Researcher: The target is the cell cycle response regulator CtrA from Filomicrobium, possibly just one domain of it. The site spans a helix near its N-terminus, another near its C-terminus, and the loops leading into them.

The target sequence is: MQILLADDDTATLNFLKHALQGDGHDVSVAEDGNVALEQLTAPGATFALLIADVDMPGLDGITLCQRAATFAADMPILLMSAHHAELERVNGLSNARYEFLLKPFALEDMRAAVQRLLS

The starting design, a 74-residue minibinder, is: SVNIEELFEALGPYAMVVGKLYYKILEKKSPEIKERLEEISEKYQRKLEEASEEERERLIKEFIEELKELLESQ

Predicted structure:
């Protein structure tokens, strides 16, 4: 499956990309929300899942997902954050299939969420 | 050599902390530092395979500290 992974920490990007590729996914990465949005809106974009960190500079992950819902409403979303309070902000995502992971999380928890969202 | 996927699986909730350190160390793009990283990772993979549940958290914290020391070495 084509997955877009957005996080401003390159070490986190590389770690999670490695894990998702090991599960057989094709992973594109974005180091901030604006780069992610550009990839999502590119002609011919066909991502099956957006995985986004909430705490990105510029366009944060929740805002990115709100924007994606306006043109890719059927694409599921996995949000990650170190801050539990960010869960309250996601209540504004209408009709989007999403899950939220609180950092730090075990790889099995991410894999299970990805499996549910891609099912 | 180290099976990194099995190592991260064994770390449970600590996998993200260790994985971030691991890839930060690789970002130095030094063959010498990479070799040291692999040696440390192999040592702790073996220790964790033999460890009791009581020992696991201590060993993981030791592993994290050795990785931090390697990352800060210059």
């Amino acid at each position: 499956m084509q997955i877009l992974l957005a996080d401003d920490d390159t070490a986190t990007l590389n770690f999670l990309k490695h894990a998702l590729q090991g599960d057989g996914h094709d992973v594109s990465v974005a180091e901030d929300g604006n780069v992610a949005l550009e990839q999502l809106t590119a002609p011919g974009a066909t991502f099956a899942l957006l995985i986004a960190d909430v705490d990105m500079p510029g366009l944060d992950g929740i805002t990115l997902c709100q924007r994606a819902a306006t043109f890719a409403a059927d694409m599921p979303i996995l949000l990650m954050s170190a801050h539990h309070a960010e869960l309250e902000r996601v209540n504004g995502l209408s009709n989007a299939r999403y899950e939220f992971l609180l950092k730090p999380f075990a790889l099995e928890d991410m894999r299970a969420a990805v499996q549910r969202l891609l099912s | 050599s180290v099976n990194i996927e099995e190592l991260f699986e064994a770390l449970g909730p600590y996998a993200m902390v260790v994985g971030k350190l691991y890839y930060k160390i690789l970002e130095k793009k030094s063959p010498e530092i990479k070799e040291r990283l692999e040696e440390i990772s192999e040592k702790y993979q073996r220790k964790l395979e033999e460890a009791s549940e009581e020992e696991r958290e201590r060993l993981i914290k030791e592993f994290i500290e050795e990785l931090k020391e390697l990352l800060e070495s210059q």

How is each mutant judged?

Modeller: Against the baseline, meaning the best design so far. Every structure and effect here comes from computed predictions of the complex, not from measurement.

Researcher: Could you help me understand how valine in place of the binder's Glu27 affects recognition of the target?

Modeller: Predicted recognition suffers greatly. Glu27, on the binder's second helix, hydrogen-bonds to the target's Thr10 and the backbone of its Ala11. Valine's side chain can do neither, which may be why the mutant has no reliable placement on the target.

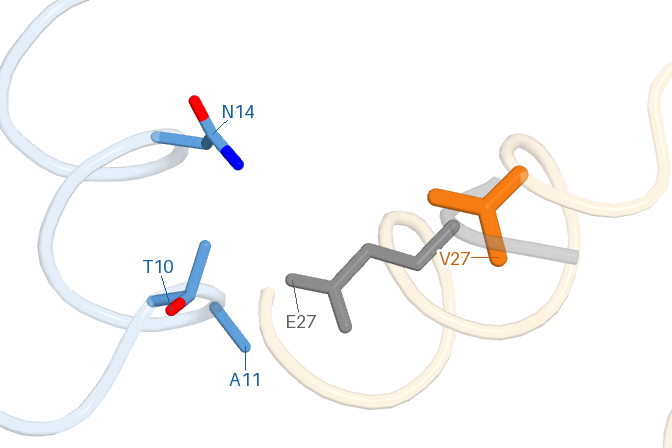
Valine in place of Glu27, with the old side chain gray, the new one orange, and target Thr10, Ala11 and Asn14 blue. Here and below, any dashes link polar atoms that lie close in one sampled model; the discussion ignores those that don't recur across predictions.

Researcher: True or false: the mutant with glycine in place of Ala15 and the baseline bind about equally.

Modeller: True, as modelled. Either residue at this second-helix position only grazes target Phe15, so the methyl group seems to add little. Binder Val17 gains packing against target Pro104, but the baseline stays.

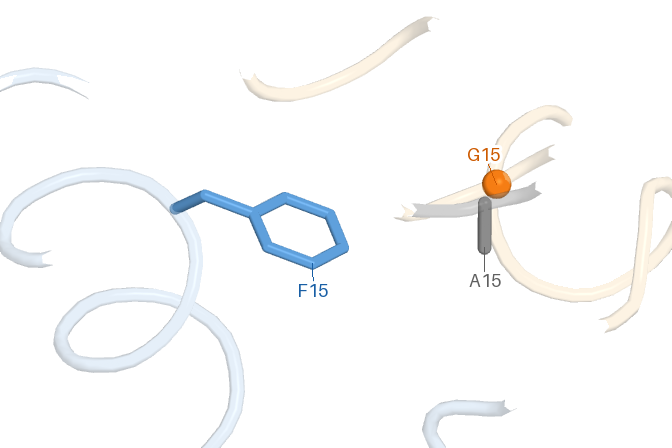
Glycine in place of Ala15, beside target Phe15.

Researcher: Is binding preserved with methionine in place of Glu27?

Modeller: No, predicted binding is reduced, and the bound arrangement becomes uncertain. Methionine has glutamate's reach but lacks the carboxylate that accepts hydrogen bonds from target Thr10 and Ala11, so length alone appears insufficient.

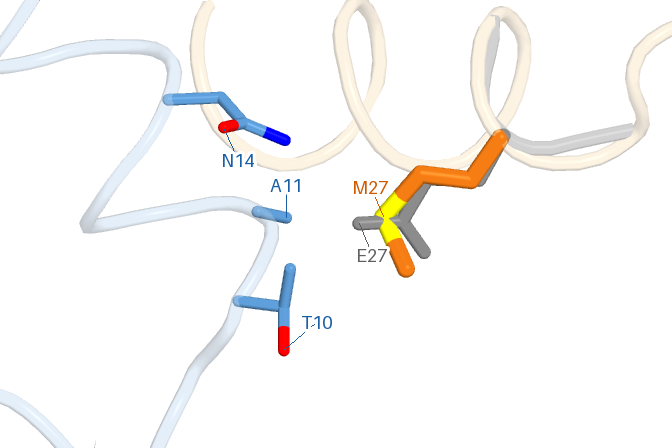
Methionine in place of Glu27, near target Thr10, Ala11 and Asn14.

Researcher: Does binding improve with arginine in place of Glu9, phenylalanine in place of Gly12, glutamine in place of Gly19 and aspartate in place of Glu27?

Modeller: No, it is predicted to be far worse, with no dependable complex. Binder Glu9, on the first helix, forms a salt bridge with target Arg111, which arginine could repel. The glycines, in a loop and the second helix, brush target Ala106 and Phe15 respectively, where bulk may not fit. Aspartate shortens position 27's reach. The blame cannot be apportioned.

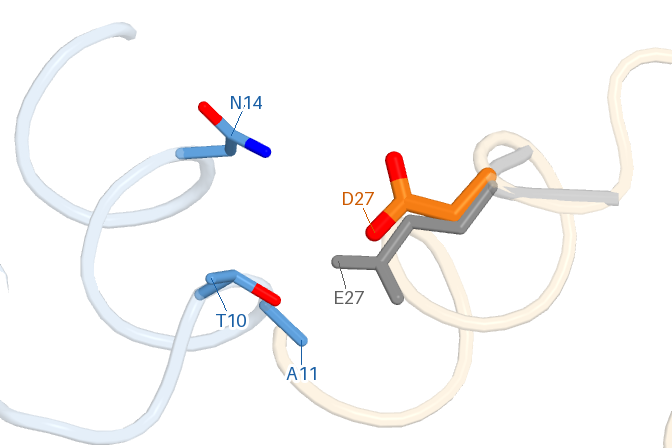
Aspartate in place of Glu27, overlaid on the baseline pose near target Thr10, Ala11 and Asn14.

Researcher: How's binding affected by aspartate in place of Glu9?

Modeller: Hardly at all, in the prediction. The shorter acid keeps the salt bridge to target Arg111, suggesting that charge matters more than length here. Binder Lys24 stops packing against target Ala11. The baseline is unchanged.

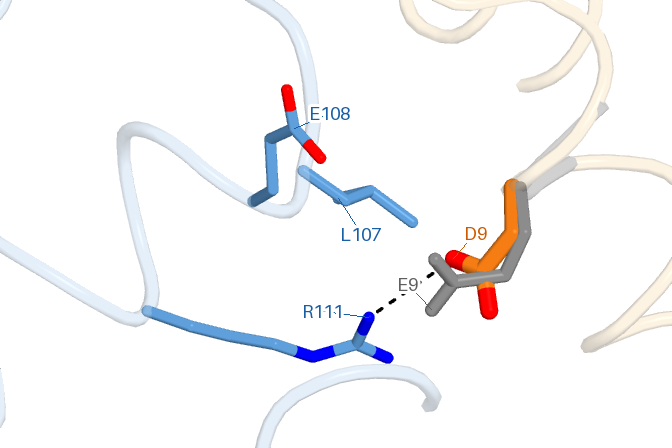
Aspartate in place of Glu9, near target Leu107, Glu108 and Arg111.

Researcher: Are serine in place of Glu9, serine in place of Ala15, proline in place of Met16 and isoleucine in place of Glu27 together likely to strengthen binding?

Modeller: No, they are expected to weaken it greatly, and no convincing complex emerges. The mutant gives up Glu9's salt bridge and Glu27's hydrogen bonds. Binder Met16 rests against target Leu16, Lys103 and Phe105, and proline could both lose that packing and distort the second helix. These effects, and serine's at position 15, cannot be separated.

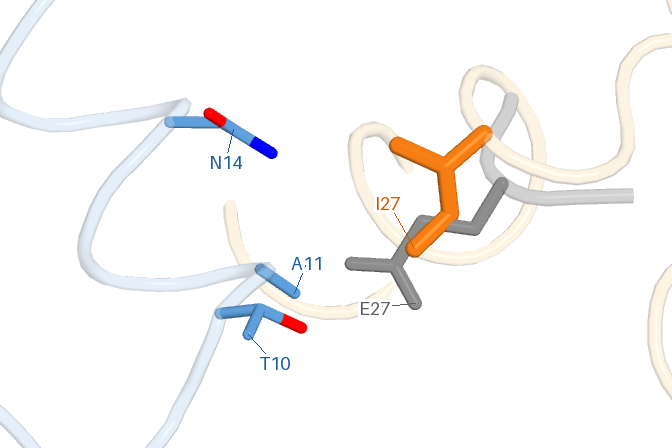
Isoleucine in place of Glu27, overlaid on the baseline pose near target Thr10, Ala11 and Asn14.

Researcher: I wonder what glutamine in place of Met16 and histidine in place of Tyr23 do to recognition.

Modeller: Computed recognition suffers badly, and the binder's position becomes unclear. Tyr23, on its second helix, lies across target Ala11, Asn14 and Phe15. Histidine is smaller than tyrosine and glutamine more polar than methionine, so either could cost hydrophobic packing.

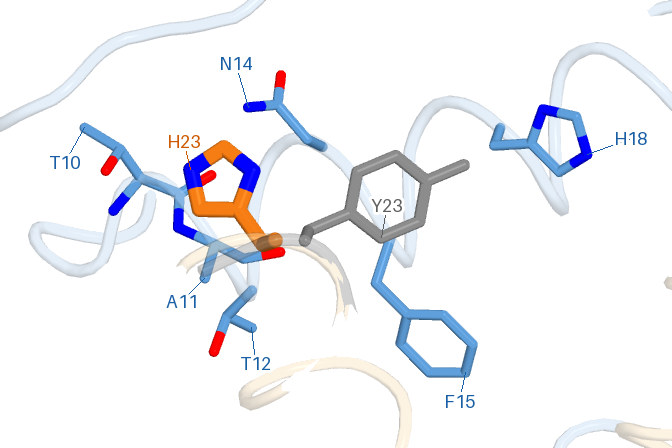
Histidine in place of Tyr23, overlaid on the baseline pose near target Ala11, Asn14, Phe15 and His18.

Researcher: True or false: methionine in place of Glu5 leaves binding about equal to the baseline's.

Modeller: False; the mutant is predicted to bind better. Glu5, on the binder's first helix, hydrogen-bonds to target His18, whereas methionine packs against both that histidine and target Ala19. Covering this patch is plausibly worth more than a hydrogen bond that competes with water. This becomes the baseline.

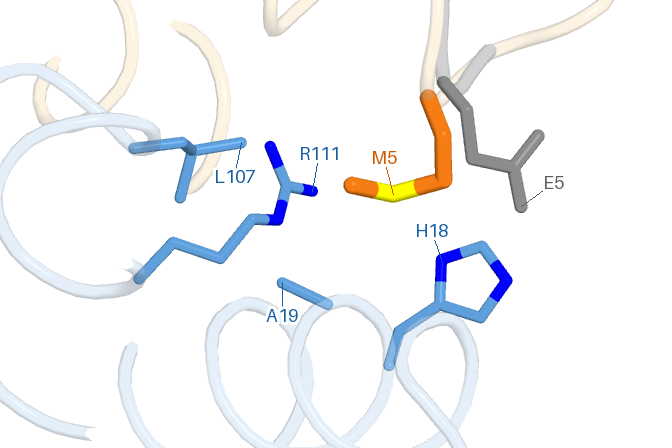
Methionine in place of Glu5, near target His18, Ala19, Leu107 and Arg111.

Researcher: Is binding preserved with arginine in place of Met16?

Modeller: No, modelled binding falls sharply, leaving no trustworthy pose. In this baseline Met16 nestles among target Phe15, Lys103 and Phe105. A positive charge probably sits poorly beside aromatic rings and a lysine in such a sheltered spot.

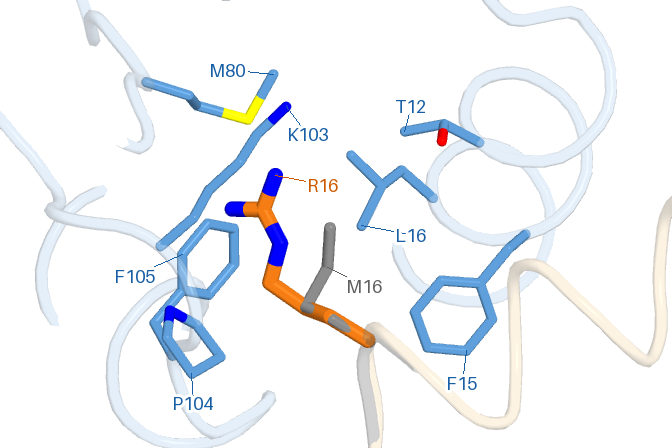
Arginine in place of Met16, overlaid on the baseline pose near target Phe15, Lys103 and Phe105.

Researcher: Does binding improve with phenylalanine in place of Met16 and leucine in place of each of Met5, Tyr23 and Lys24?

Modeller: No, predicted binding is much worse, and the binder cannot be placed with confidence. Leucine cannot supply the hydrogen bond Tyr23 now makes to target His18, and a rigid ring may not fit where Met16 does. Packing by Met5 on target His18 and Ala19, and by Lys24 on target Ala11, may also change. Whatever the cause, hydrophobic replacements are no guarantee.

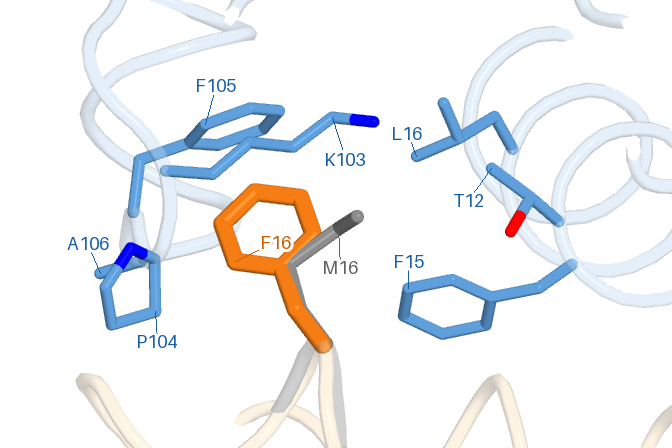
Phenylalanine in place of Met16, overlaid on the baseline pose near target Phe15, Lys103 and Phe105.

Researcher: How's binding affected by lysine in place of Glu27?

Modeller: Very negatively, by the prediction, which gives no settled complex. Lysine reverses the charge and offers a hydrogen-bond donor where target Thr10 and the Ala11 backbone apparently favor an acceptor.

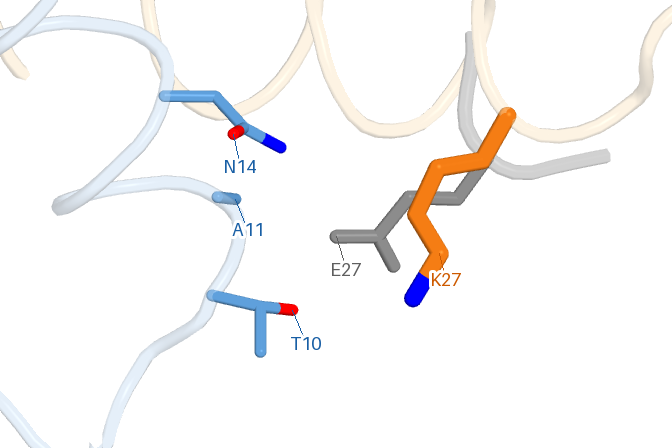
Lysine in place of Glu27, near target Thr10, Ala11 and Asn14.

Researcher: Is aspartate in place of Glu9, with arginine in place of Lys20, likely to strengthen binding?

Modeller: Yes, the predicted gain is large. Binder position 9 keeps its salt bridge to target Arg111. On the second helix, Arg20 retains lysine's salt bridge to the target's own Asp9 and also packs against it, perhaps thanks to its broad, flat guanidinium group. Since the aspartate mutation alone is neutral on the starting design, arginine is the likelier contributor. Both enter the baseline.

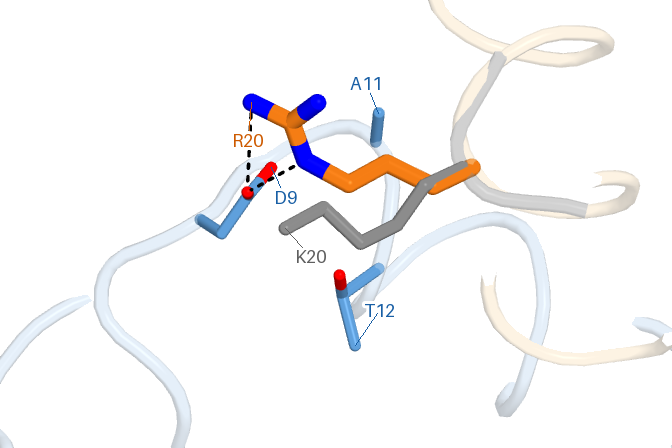
Arginine in place of Lys20, near target Asp9, Ala11 and Thr12.

Researcher: Could you explain the effect on recognition of glutamate in place of Met16 with serine in place of Gly19?

Modeller: Recognition is expected to suffer severely, with no credible docking. Met16 now packs against target Lys103, Pro104 and Phe105, where burying a carboxylate is probably costly despite the lysine. Serine might also crowd target Phe15, which Gly19 just skims.

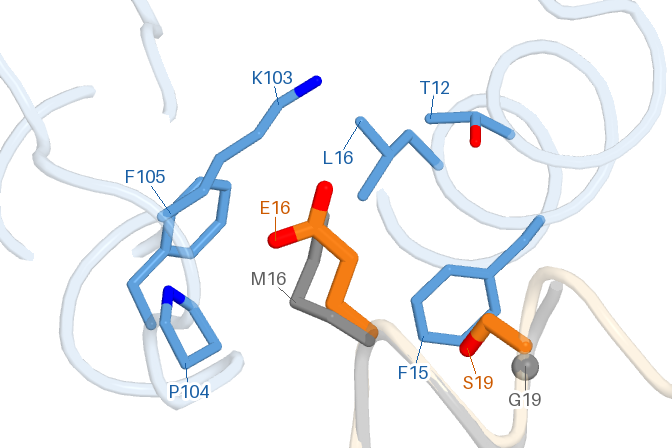
Glutamate in place of Met16 and serine in place of Gly19, overlaid on the baseline pose near target Phe15, Lys103, Pro104 and Phe105.

Researcher: Take alanine in place of Val2, aspartate in place of Asn3, lysine in place of Glu6 and tyrosine in place of Ile33. True or false: this mutant and the baseline bind about equally.

Modeller: False; its computed binding is better, and all four carry forward. Position 33 lies on the third helix and the others on the first, none in steady contact with the target before or after. Elsewhere, binder Tyr23 and Glu27 pick up hydrogen bonds seen in earlier designs, to target His18 and Thr10 respectively. The contacts don't explain how the mutations bring that about.

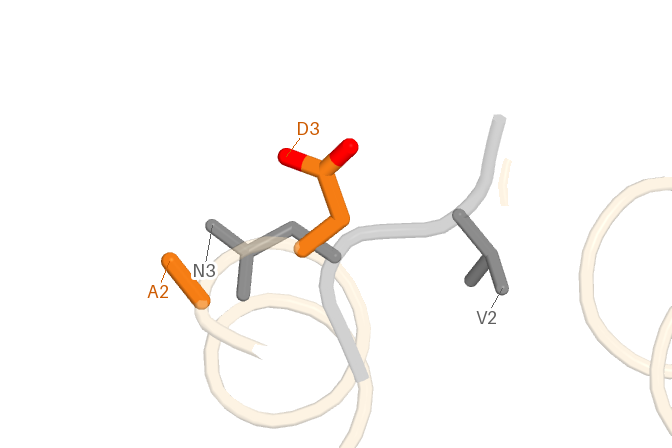
Alanine in place of Val2 and aspartate in place of Asn3, with the old binder overlaid on the new pose and no target residue near enough to draw.

Researcher: Is binding preserved with glutamine in place of Met5 and methionine in place of Tyr23?

Modeller: No, it is predicted to drop. Glutamine gives up the packing on target His18 and Ala19 and only grazes target Gly22, Asp23 and Arg111. Met23 touches the same residues as tyrosine but loses the hydrogen bond to His18. Binder Arg20 shifts its packing from target Asp9 to Ala11 and Thr12, hydrogen-bonding to the latter, while Glu27 loses its hydrogen bonds. Either mutation could be responsible.

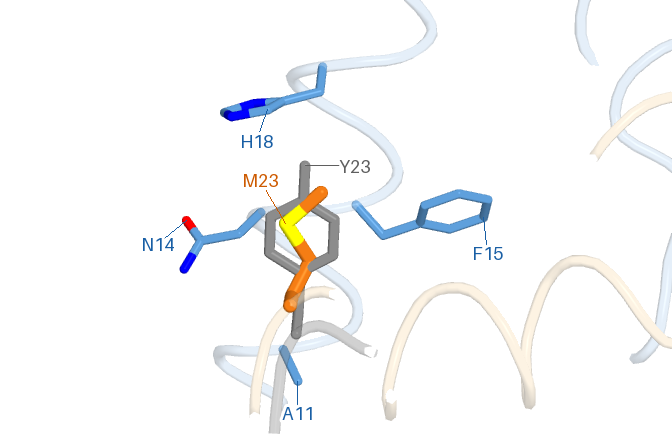
Methionine in place of Tyr23, near target Ala11, Asn14, Phe15 and His18.

Researcher: Does tyrosine in place of Lys24, with aspartate in place of Glu27, improve binding?

Modeller: No, it makes modelled binding far worse. Tyrosine packs against target Ala11 as lysine does, and binder Met16 gains contact with target Phe15, but Asp27 has no steady hold on the target. Being one carbon shorter, it probably cannot reach Thr10 and the Ala11 backbone, though tyrosine may share the blame.

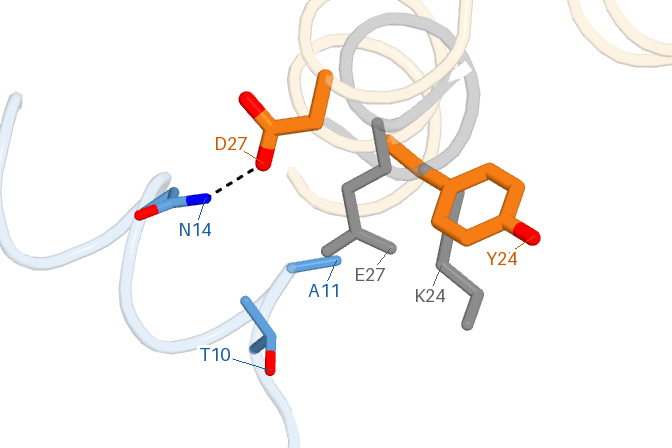
Aspartate in place of Glu27 and tyrosine in place of Lys24, near target Thr10, Ala11 and Asn14.

Researcher: How's binding affected by asparagine in place of Glu27?

Modeller: Negatively, in the prediction. Asparagine can form hydrogen bonds, yet those to target Thr10 and Ala11 disappear, presumably because it is shorter and uncharged. Binder Lys24 also loses its packing against Ala11.

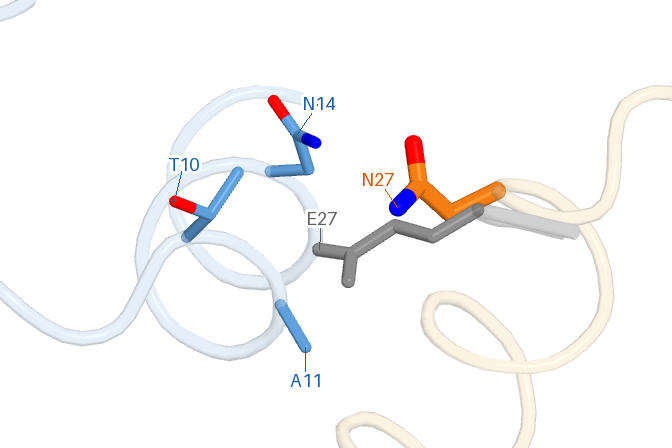
Asparagine in place of Glu27, near target Thr10, Ala11 and Asn14.

Researcher: Which design is best overall?

Modeller: The baseline carrying Ala2, Asp3, Met5, Lys6, Asp9, Arg20 and Tyr33. It is predicted to bind far better than the start, with a confidently modelled interface.

Its sequence is: SADIMKLFDALGPYAMVVGRLYYKILEKKSPEYKERLEEISEKYQRKLEEASEEERERLIKEFIEELKELLESQ

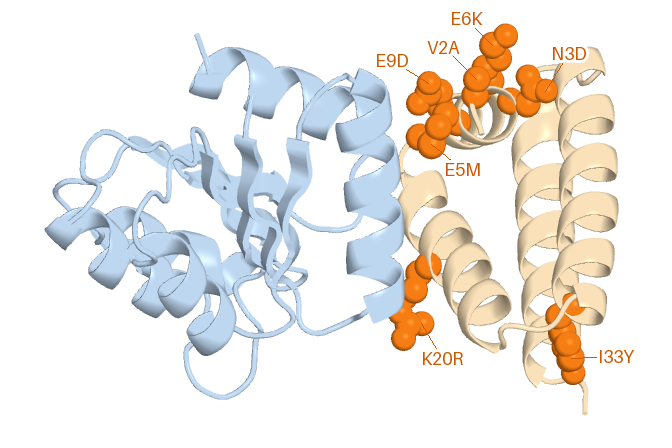
The whole final complex, with the target pale blue, the binder pale orange, and side chains that differ from the start as orange spheres.

Researcher: So what does this target want from a binder?

Modeller: The predictions favor two helices presenting a hydrophobic middle with charged edges. On the binder's first helix, they favor methionine at position 5 against target His18 and Ala19, and an acid of either length at 9 opposite target Arg111. Binder Phe8 rests on target Phe15, though no mutant tests it.

On the second helix, they favor flexible, uncharged methionine at 16 against the target's Lys103 to Phe105 loop, and probably arginine at 20 facing target Asp9. Tyrosine at 23 covers target Ala11, Asn14, Phe15 and His18 and hydrogen-bonds to the histidine, while glutamate at 27 reaches target Thr10 and the Ala11 backbone. Binder Pro13 and Lys24 add packing on target Pro104 and Ala11 respectively.

The predictions argue against a charge at 16 and against a shorter, nonpolar or positive side chain at 27. Every mutant replacing Tyr23 or enlarging Gly12 or Gly19 also fares worse, but always alongside other mutations, so those cautions are less certain.